The target is the copper chaperone PCu(A)C from unclassified Oceanospirillaceae.

Target sequence: MKTKLCLIFSLFCSTYASAGLDIDQGYVRAVPPGKMMSAAFMHLSNNTGQTITLIGGTSPNVKAIEVHNHSMVNGVMKMVRIPGLSIEPGKTVILKPGGLHLMLIGLKRKLNKGESFSFNLQFKNIPAQSIDLPVKSLIAP

Starting antibody Fv, with VH and VL each numbered sequentially: VH: EVQLVESGGGLVQPGGSLRLSCAASEFDFEYSSMSWVRQAPGKGLEWVSVIDPRGSTYYADSVKGRFTISRDNSKNTLYLQMNSLRAEDTGVYYCARESISFLFYWGQGTLVTVSS VL: DIQMTQSPSSLSASVGDRVTITCQASQDVDEYLNWYQQKPGKAPKLLIFDAIHALTGVPSRFSASGSGTDFTFTISSLQPEDIATYYCHQSYSTTSTFGQGTRLEIK

The predicted pose of the binder on its target:
Amino acid sequence: MKTKLCLIFSLFCSTYASAGLDIDQGYVRAVPPGKMMSAAFMHLSNNTGQTITLIGGTSPNVKAIEVHNHSMVNGVMKMVRIPGLSIEPGKTVILKPGGLHLMLIGLKRKLNKGESFSFNLQFKNIPAQSIDLPVKSLIAP
Amino acid sequence: EVQLVESGGGLVQPGGSLRLSCAASEFDFEYSSMSWVRQAPGKGLEWVSVIDPRGSTYYADSVKGRFTISRDNSKNTLYLQMNSLRAEDTGVYYCARESISFLFYWGQGTLVTVSS
Amino acid sequence: DIQMTQSPSSLSASVGDRVTITCQASQDVDEYLNWYQQKPGKAPKLLIFDAIHALTGVPSRFSASGSGTDFTFTISSLQPEDIATYYCHQSYSTTSTFGQGTRLEIK
């Protein structure tokens, strides 16, 4: 009887903290030495009842992390910053090479294959999410 | 929307000098590597020079010691100072911005003609 | 410097034909190989980056493959608007280099 109250309290905290946004298939593009920009890719699945809006990210290892998309405008390929990427309830948004992506701007260290890169995803309406992603080649699964 | 506009091309005699400019319209200019790529009439593309966001510069062997790339991030402007010009430097000079490691944004080019 | 050898230097084909262009690097450039299209009087335009990835909005008839030293660019069914010169470009080195180009014409 003595430990049941602590278990119930733990279940309450755990239930809300874990049931929101699923982030999978994540990786950071490896870059040759001397490059100061790269990209991160992932699948973002919103399992909450509300729209989640991704606005960018932060890391001590970069100056800025921004949401970008490639788009064609009047037959010209453009890369456009997206100030807020909405993920509707029950939907998955895919960040992939050649499409939507997180642009890593002002890299402060090398991004070598086989290393990890950590950063926080920032949202308009939920707490920031820490992630740790492998640095990979774009041609390796 | 990124736009790159080159200027400063023209006719110059061998041994002369020109200074090319490239005006960029974007907020994150200071974090991009910027390149010059040239194309002689009827010929292929030749990379000329790059300047990275930290100000490190690199040159093709054909222009080392004669050309100087620079940038002014407060004006979103890339420059190429071309000295000791030769006939083989004749061509269209493109300004290009790297996105990560490929040349995504290109200007319209400016023509440099080196002829007596 | 890394030399990029592109083949063929020119090619004439009919609408609907499959077109293949190859690029060989003098040393391993990993995946850092890009393909550009240049139409007469225009600046080059990036089509494919990092060996295999087409930009969103590039027609699906354009594809590429390879890694290391040997790369291939393919147009699965040639269209009249594909008349251009095509370049491979290694971006592995800070002193990046282009292939000499492949001029593509319609018969």

All structures and binding outcomes here are computed predictions, not measurements.

## Mutant 1

Problem: What do VL D30E and VL H53Y do to the starting design, the current lead?

Solution: Predicted binding stays about the same, so neither is kept. VL Glu30 is one carbon longer than aspartate and preserves the salt bridge to target Lys113. Like the histidine before it, VL Tyr53 rests against target Pro97 and Leu138 and hydrogen-bonds to the latter's backbone.

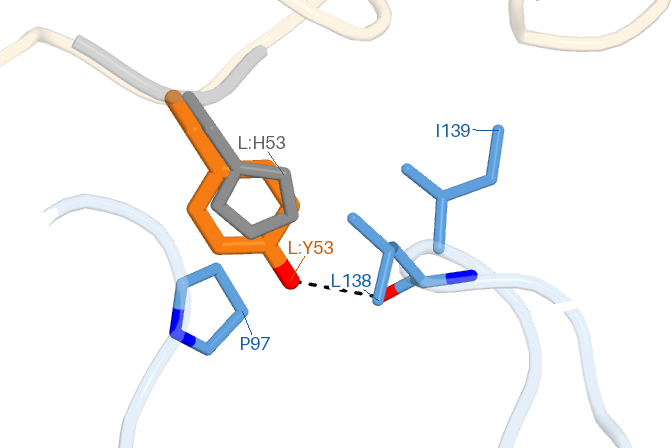
VL H53Y beside target Pro97, Leu138 and Ile139, with the old side chain gray, the new one orange and target residues blue. Each close-up shows one of several predicted models, with close polar atoms joined by dashes; the discussion ignores those that don't recur across predictions.

## Mutant 2

Problem: How does the design fare with VL D50L and VL A54N?

Solution: Computed binding goes down. Leucine at VL 50 still touches target Leu138 but cannot make aspartate's salt bridge to target Arg29. VL Ala54 only grazes target Gly98, and asparagine finds no lasting partner. The antibody shifts, and VH Ser101 loses its hydrogen bond to target Arg29. The missing charge pair is a likely cause.

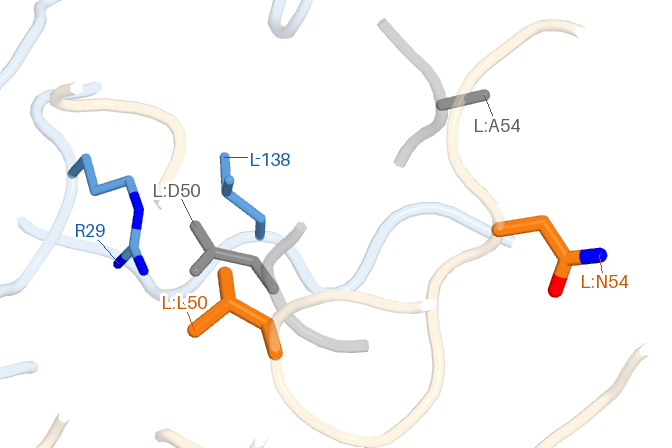
VL D50L and VL A54N with target Arg29 and Leu138.

## Mutant 3

Problem: What follows from two larger, nonpolar side chains, VH S99V and VL I52F?

Solution: There is little change in predicted binding. VH Val99 makes fuller contact with target Met79 than serine does, while VL Phe52 trades target Ile139 for Ala140. VL Glu31 loses its hydrogen bond to the backbone of target Leu138, so gains and losses may cancel.

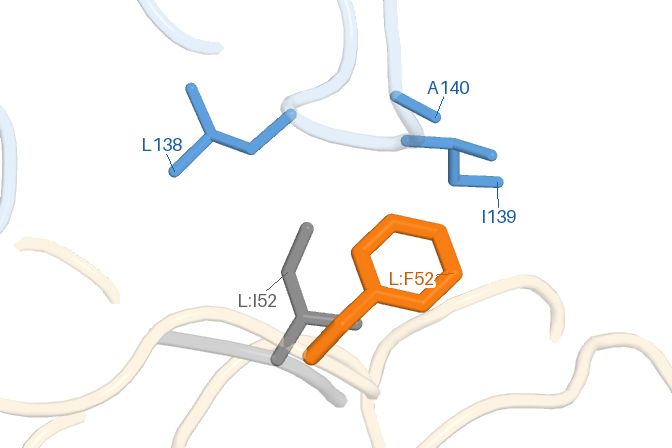
VL I52F with target Leu138, Ile139 and Ala140.

## Mutant 4

Problem: What happens with the neighbouring replacements VL D50Y and VL A51P?

Solution: This mutant is predicted to bind worse. VL Tyr50 lies against target Arg29 and hydrogen-bonds to it, but the salt bridge is gone. VL Pro51 gains contact with target Ile139, while the antibody moves and VH Ile100 and Ser101 lose hold of target Arg29. Together with mutant 2, this suggests that the negative charge at VL 50 matters, although neither mutant removes it alone.

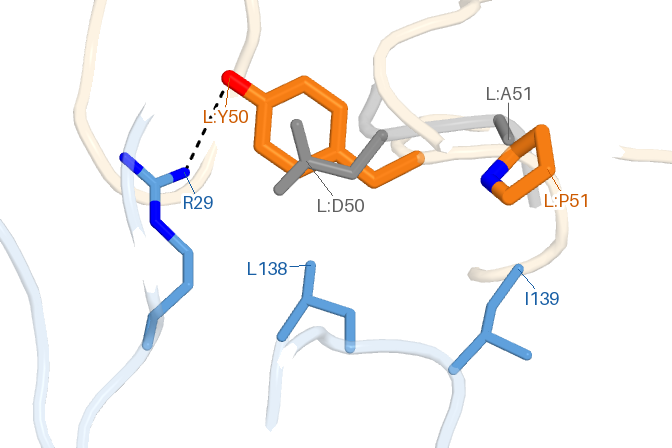
VL D50Y and VL A51P with target Arg29, Leu138 and Ile139.

## Mutant 5

Problem: VH Y31W enlarges a ring and VL D30A removes a charge. What is the result?

Solution: Computed binding holds roughly steady. VH Tyr31 touches target Lys63, Ile105 and Gly106, of which tryptophan retains only Ile105. VL Ala30 gives up the salt bridge to target Lys113. That bridge appears dispensable, as charge pairs can be when water competes for them.

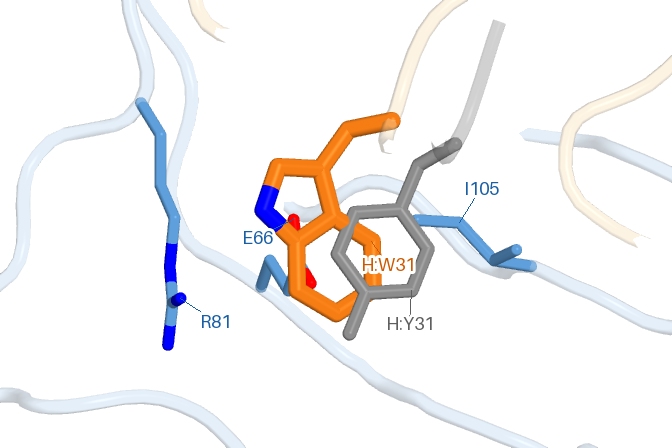
VH Y31W with target Glu66, Arg81 and Ile105, the old binder overlaid on the new pose.

## Mutant 6

Problem: How do VH Y31N and VL I52Y compare with the current lead?

Solution: The mutant is predicted to bind about equally well. VH Asn31 stays against target Ile105 and hydrogen-bonds to target Lys63, so a ring seems optional here. VL Tyr52 moves from target Ile139 to Ala140, as phenylalanine does. Nearby, VL Phe49 gains contact with target Leu138, while VL Glu31 loses its bond to that residue's backbone.

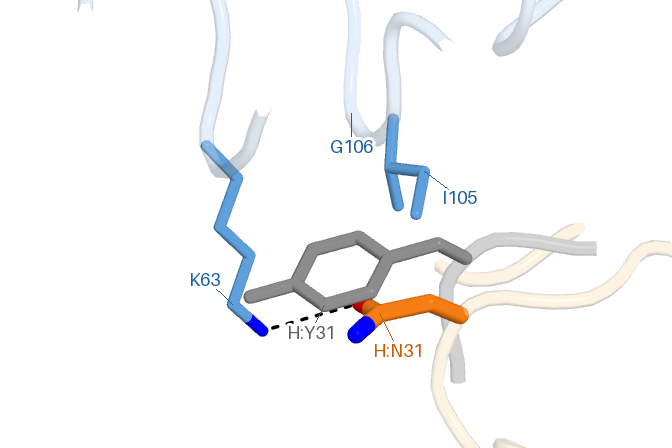
VH Y31N with target Lys63, Ile105 and Gly106.

## Mutant 7

Problem: What is the effect of VH S101W with VL H53M?

Solution: Predicted binding is essentially unchanged, though the antibody repositions. VH Trp101 exchanges serine's hydrogen bond to target Arg29 for packing across target Arg29, Val31 and Lys35. VL Met53 loses histidine's contacts with target Pro97 and Leu138. The broad tryptophan ring may offset that loss.

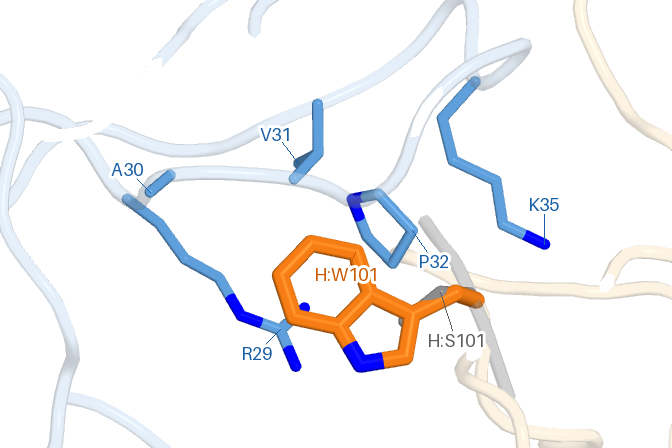
VH S101W with target Arg29, Val31, Pro32 and Lys35.

## Mutant 8

Problem: Still working from the starting design, what do VL D30E and VL Y92L bring?

Solution: Computed binding goes up, and this mutant becomes the current lead. VL Leu92 sits against target Pro32, which tyrosine hardly reaches, and VH Ser101 now touches that proline too. VL Glu30 keeps the salt bridge to target Lys113, although VL Glu31 loses its backbone bond to target Leu138. Covering the nonpolar proline ring plausibly helps, but the gain belongs to the pair of replacements.

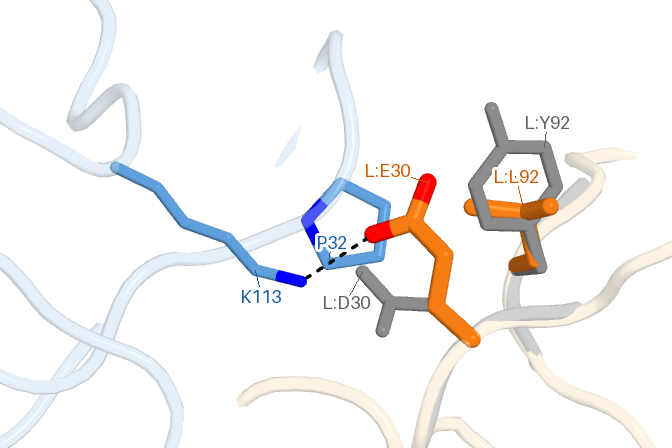
VL D30E and VL Y92L with target Pro32 and Lys113.

## Mutant 9

Problem: How does this new lead respond to VH I100M and VL Y32D?

Solution: Predicted binding remains level, and the lead stands. VH Met100 keeps target Arg29 and Ser38 but swaps target Met37 and Met103 for Val31 and Ala39. VL Tyr32 hydrogen-bonds to the backbone of target Ala30 and covers target Val31 and Pro32. Aspartate instead forms a salt bridge to target Arg29, which may compensate.

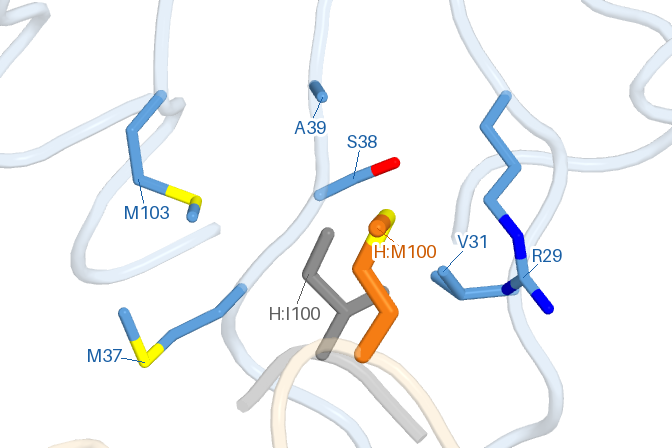
VH I100M with target Arg29, Val31, Met37, Ser38, Ala39 and Met103.

## Mutant 10

Problem: What comes of VH E98D together with VL H53F?

Solution: Computed binding hardly moves. The shorter VH Asp98 packs less against target Lys35 but retains the salt bridge. VL Phe53 cannot hydrogen-bond to the backbone of target Leu138, yet its ring covers target Pro97, Leu138 and now Ile139, a nonpolar patch that suits it.

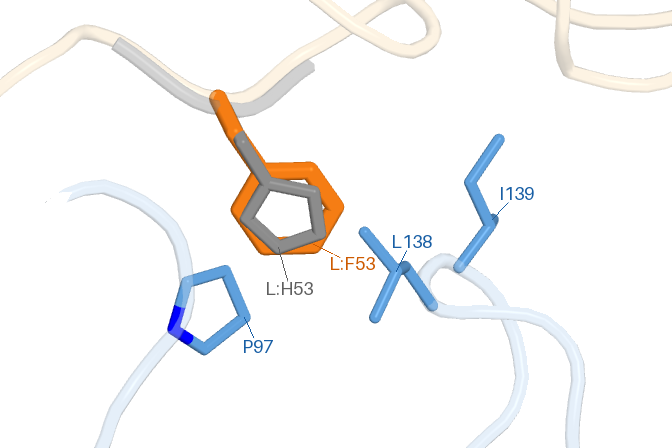
VL H53F with target Pro97, Leu138 and Ile139.

## Mutant 11

Problem: What happens when VH S101T is paired with VL H53Y?

Solution: Predicted binding is stronger, and both replacements join the current lead. VH Thr101, with its extra methyl group, stays against target Pro32 but lacks serine's hydrogen bond to target Arg29. VL Tyr53 preserves histidine's contacts with target Pro97 and Leu138. Elsewhere, VH Arg54 meets target Met36 and VL Glu31 regains its backbone bond to target Leu138, while VH Tyr31 leaves target Met36 and Met37. The replaced residues' own contacts do not explain the gain.

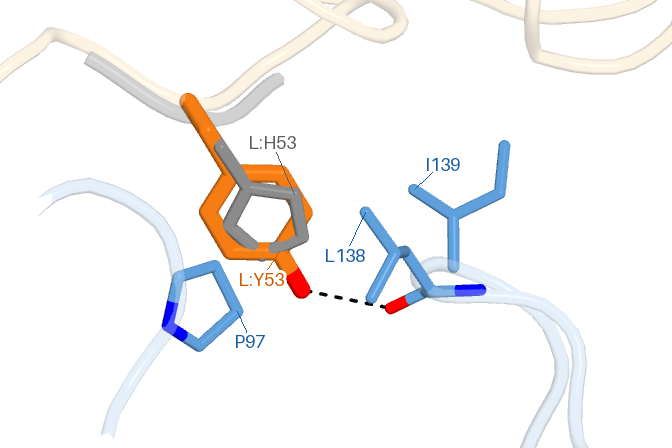
VL H53Y with target Pro97, Leu138 and Ile139.

## Mutant 12

Problem: VL E31T removes one acid and VL S91D adds another. What follows?

Solution: Computed binding goes down sharply. VL Thr31 still touches target Ile139 but loses glutamate's hydrogen bonds to target Ser137 and the Leu138 backbone. VL Asp91 only brushes target Pro32 and forms no salt bridge. Either the lost bonds or an unpaired charge near the interface could be responsible.

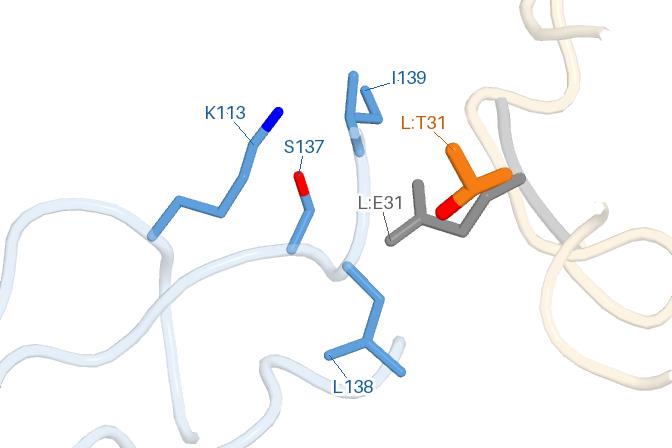
VL E31T with target Lys113, Ser137, Leu138 and Ile139.

## Mutant 13

Problem: How do VH D28N and VH F104I affect the current lead?

Solution: The mutant is predicted to bind worse. VH Phe104 spans target His70, Met77, Lys78 and Met79, whereas isoleucine reaches only His70 and Met77. VH Asn28 gains a hydrogen bond to target Glu66 and contact with target Ile105. Losing the flat ring across the target's strands probably outweighs these additions.

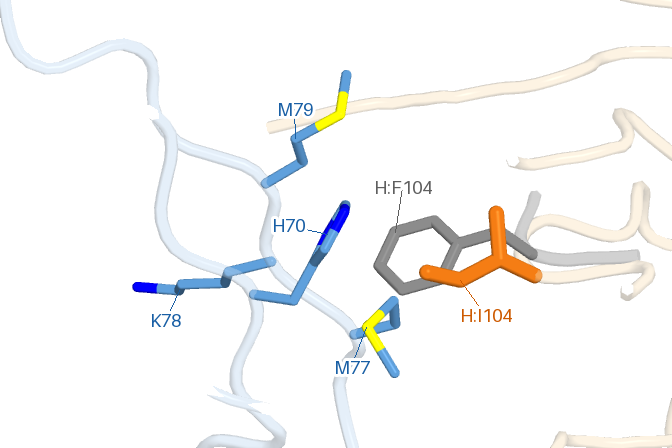
VH F104I with target His70, Met77, Lys78 and Met79.

## Mutant 14

Problem: What if VH D28N is combined with VL A54S instead?

Solution: Predicted binding is about that of the current lead, which stays. VH Asn28 again leans on target Ile105, and VL Ser54 merely skims target Pro97 and Gly98. Since asparagine is tolerated here, VH F104I looks the likelier cause of the previous drop.

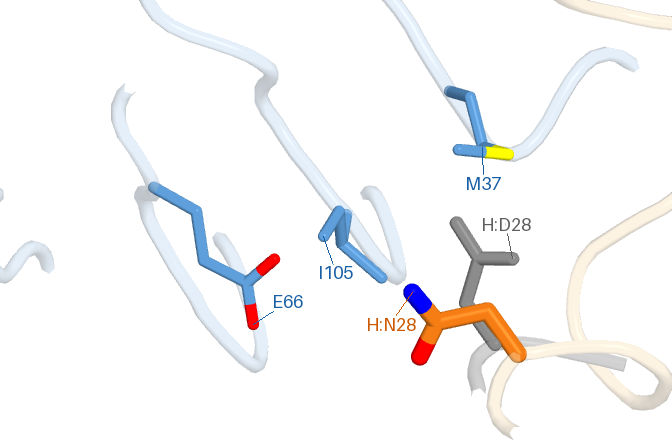
VH D28N with target Met37, Glu66 and Ile105.

## Mutant 15

Problem: What results from making two aromatic positions polar with VH F102T and VH Y105E?

Solution: Predicted binding is weaker. VH Tyr105 lies against target Met79 and hydrogen-bonds to its backbone, while glutamate scarcely contacts it. VH Phe102 has only a glancing contact with target His70 to lose, though its ring might also support the loop. The loss at target Met79 is the more direct explanation.

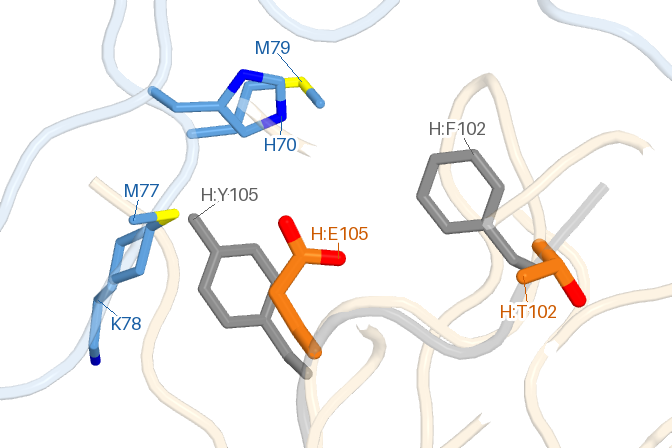
VH Y105E and VH F102T with target His70, Met77, Lys78 and Met79.

## Mutant 16

Problem: How does the design fare with the larger side chains of VH S32L and VL Y32W?

Solution: It is predicted to bind far worse. VH Leu32 gains contact with target Met37. VL Trp32 covers target Ala30, Val31 and Pro32 but lacks tyrosine's hydrogen bond to the Ala30 backbone. Mutant 9 loses that bond without a net penalty, and other contacts appear here, so the contacts alone do not explain such a large fall.

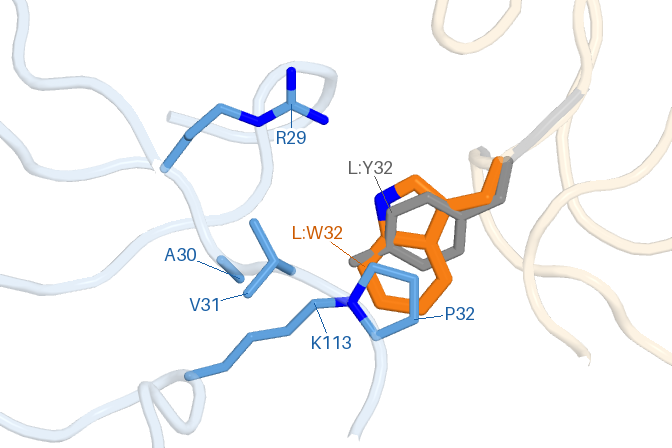
VL Y32W with target Arg29, Ala30, Val31 and Pro32.

## Mutant 17

Problem: And what about the smaller side chains of VH I100V and VL Y32A?

Solution: Computed binding goes down steeply. VH Val100 retains target Arg29 and Ser38 but no longer reaches target Met37 or Met103. VL Ala32 loses all of tyrosine's steady contacts. Mutant 9 alters the same positions but gives each new partners, which may be why it escapes this penalty.

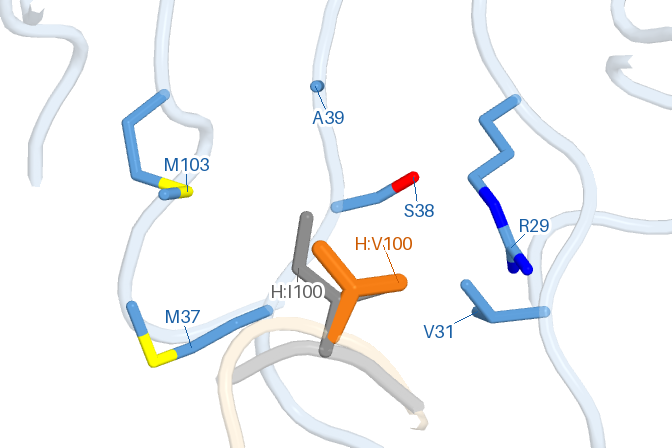
VH I100V with target Arg29, Met37, Ser38 and Met103.

## What the predictions favor

The best design is mutant 11, carrying VH S101T and VL D30E, H53Y and Y92L. It is predicted to bind far better than the starting design, with a confidently modelled interface.

Final sequence: VH: EVQLVESGGGLVQPGGSLRLSCAASEFDFEYSSMSWVRQAPGKGLEWVSVIDPRGSTYYADSVKGRFTISRDNSKNTLYLQMNSLRAEDTGVYYCARESITFLFYWGQGTLVTVSS VL: DIQMTQSPSSLSASVGDRVTITCQASQDVEEYLNWYQQKPGKAPKLLIFDAIYALTGVPSRFSASGSGTDFTFTISSLQPEDIATYYCHQSLSTTSTFGQGTRLEIK

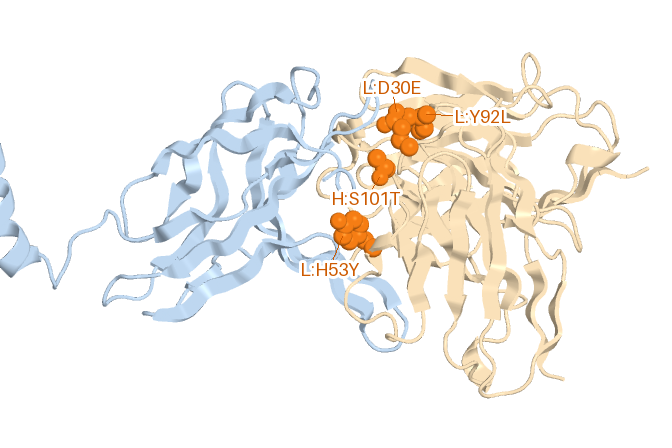
The final complex, with the target pale blue, the binder pale orange and side chains that differ from the start as orange spheres.

Because the replacements come in pairs, preferences at single positions are inferences. The predictions favor acids with specific partners: VL Asp50 for target Arg29, glutamate or aspartate at VH 98 for target Lys35, and VL Glu31 for hydrogen bonds to target Ser137 and Leu138.

They also favor covering the target's nonpolar surfaces. VH Phe104 and Tyr105 supply rings around target Met79, and isoleucine or methionine suits VH 100, beside target Ser38. VL Tyr32, VL Leu92 and VH Thr101 gather around target Pro32, while VL Tyr53 covers target Pro97 and Leu138. VH 31 and VL 30, 52 and 53 tolerate several side chains.

The changes to avoid, on these predictions, are neutralizing VL Asp50, trading the acid at VL 31 for one at VL 91, removing the rings at VH 104 or 105, enlarging VH 32 and VL 32 together, and trimming VH 100 and VL 32 without providing new contacts.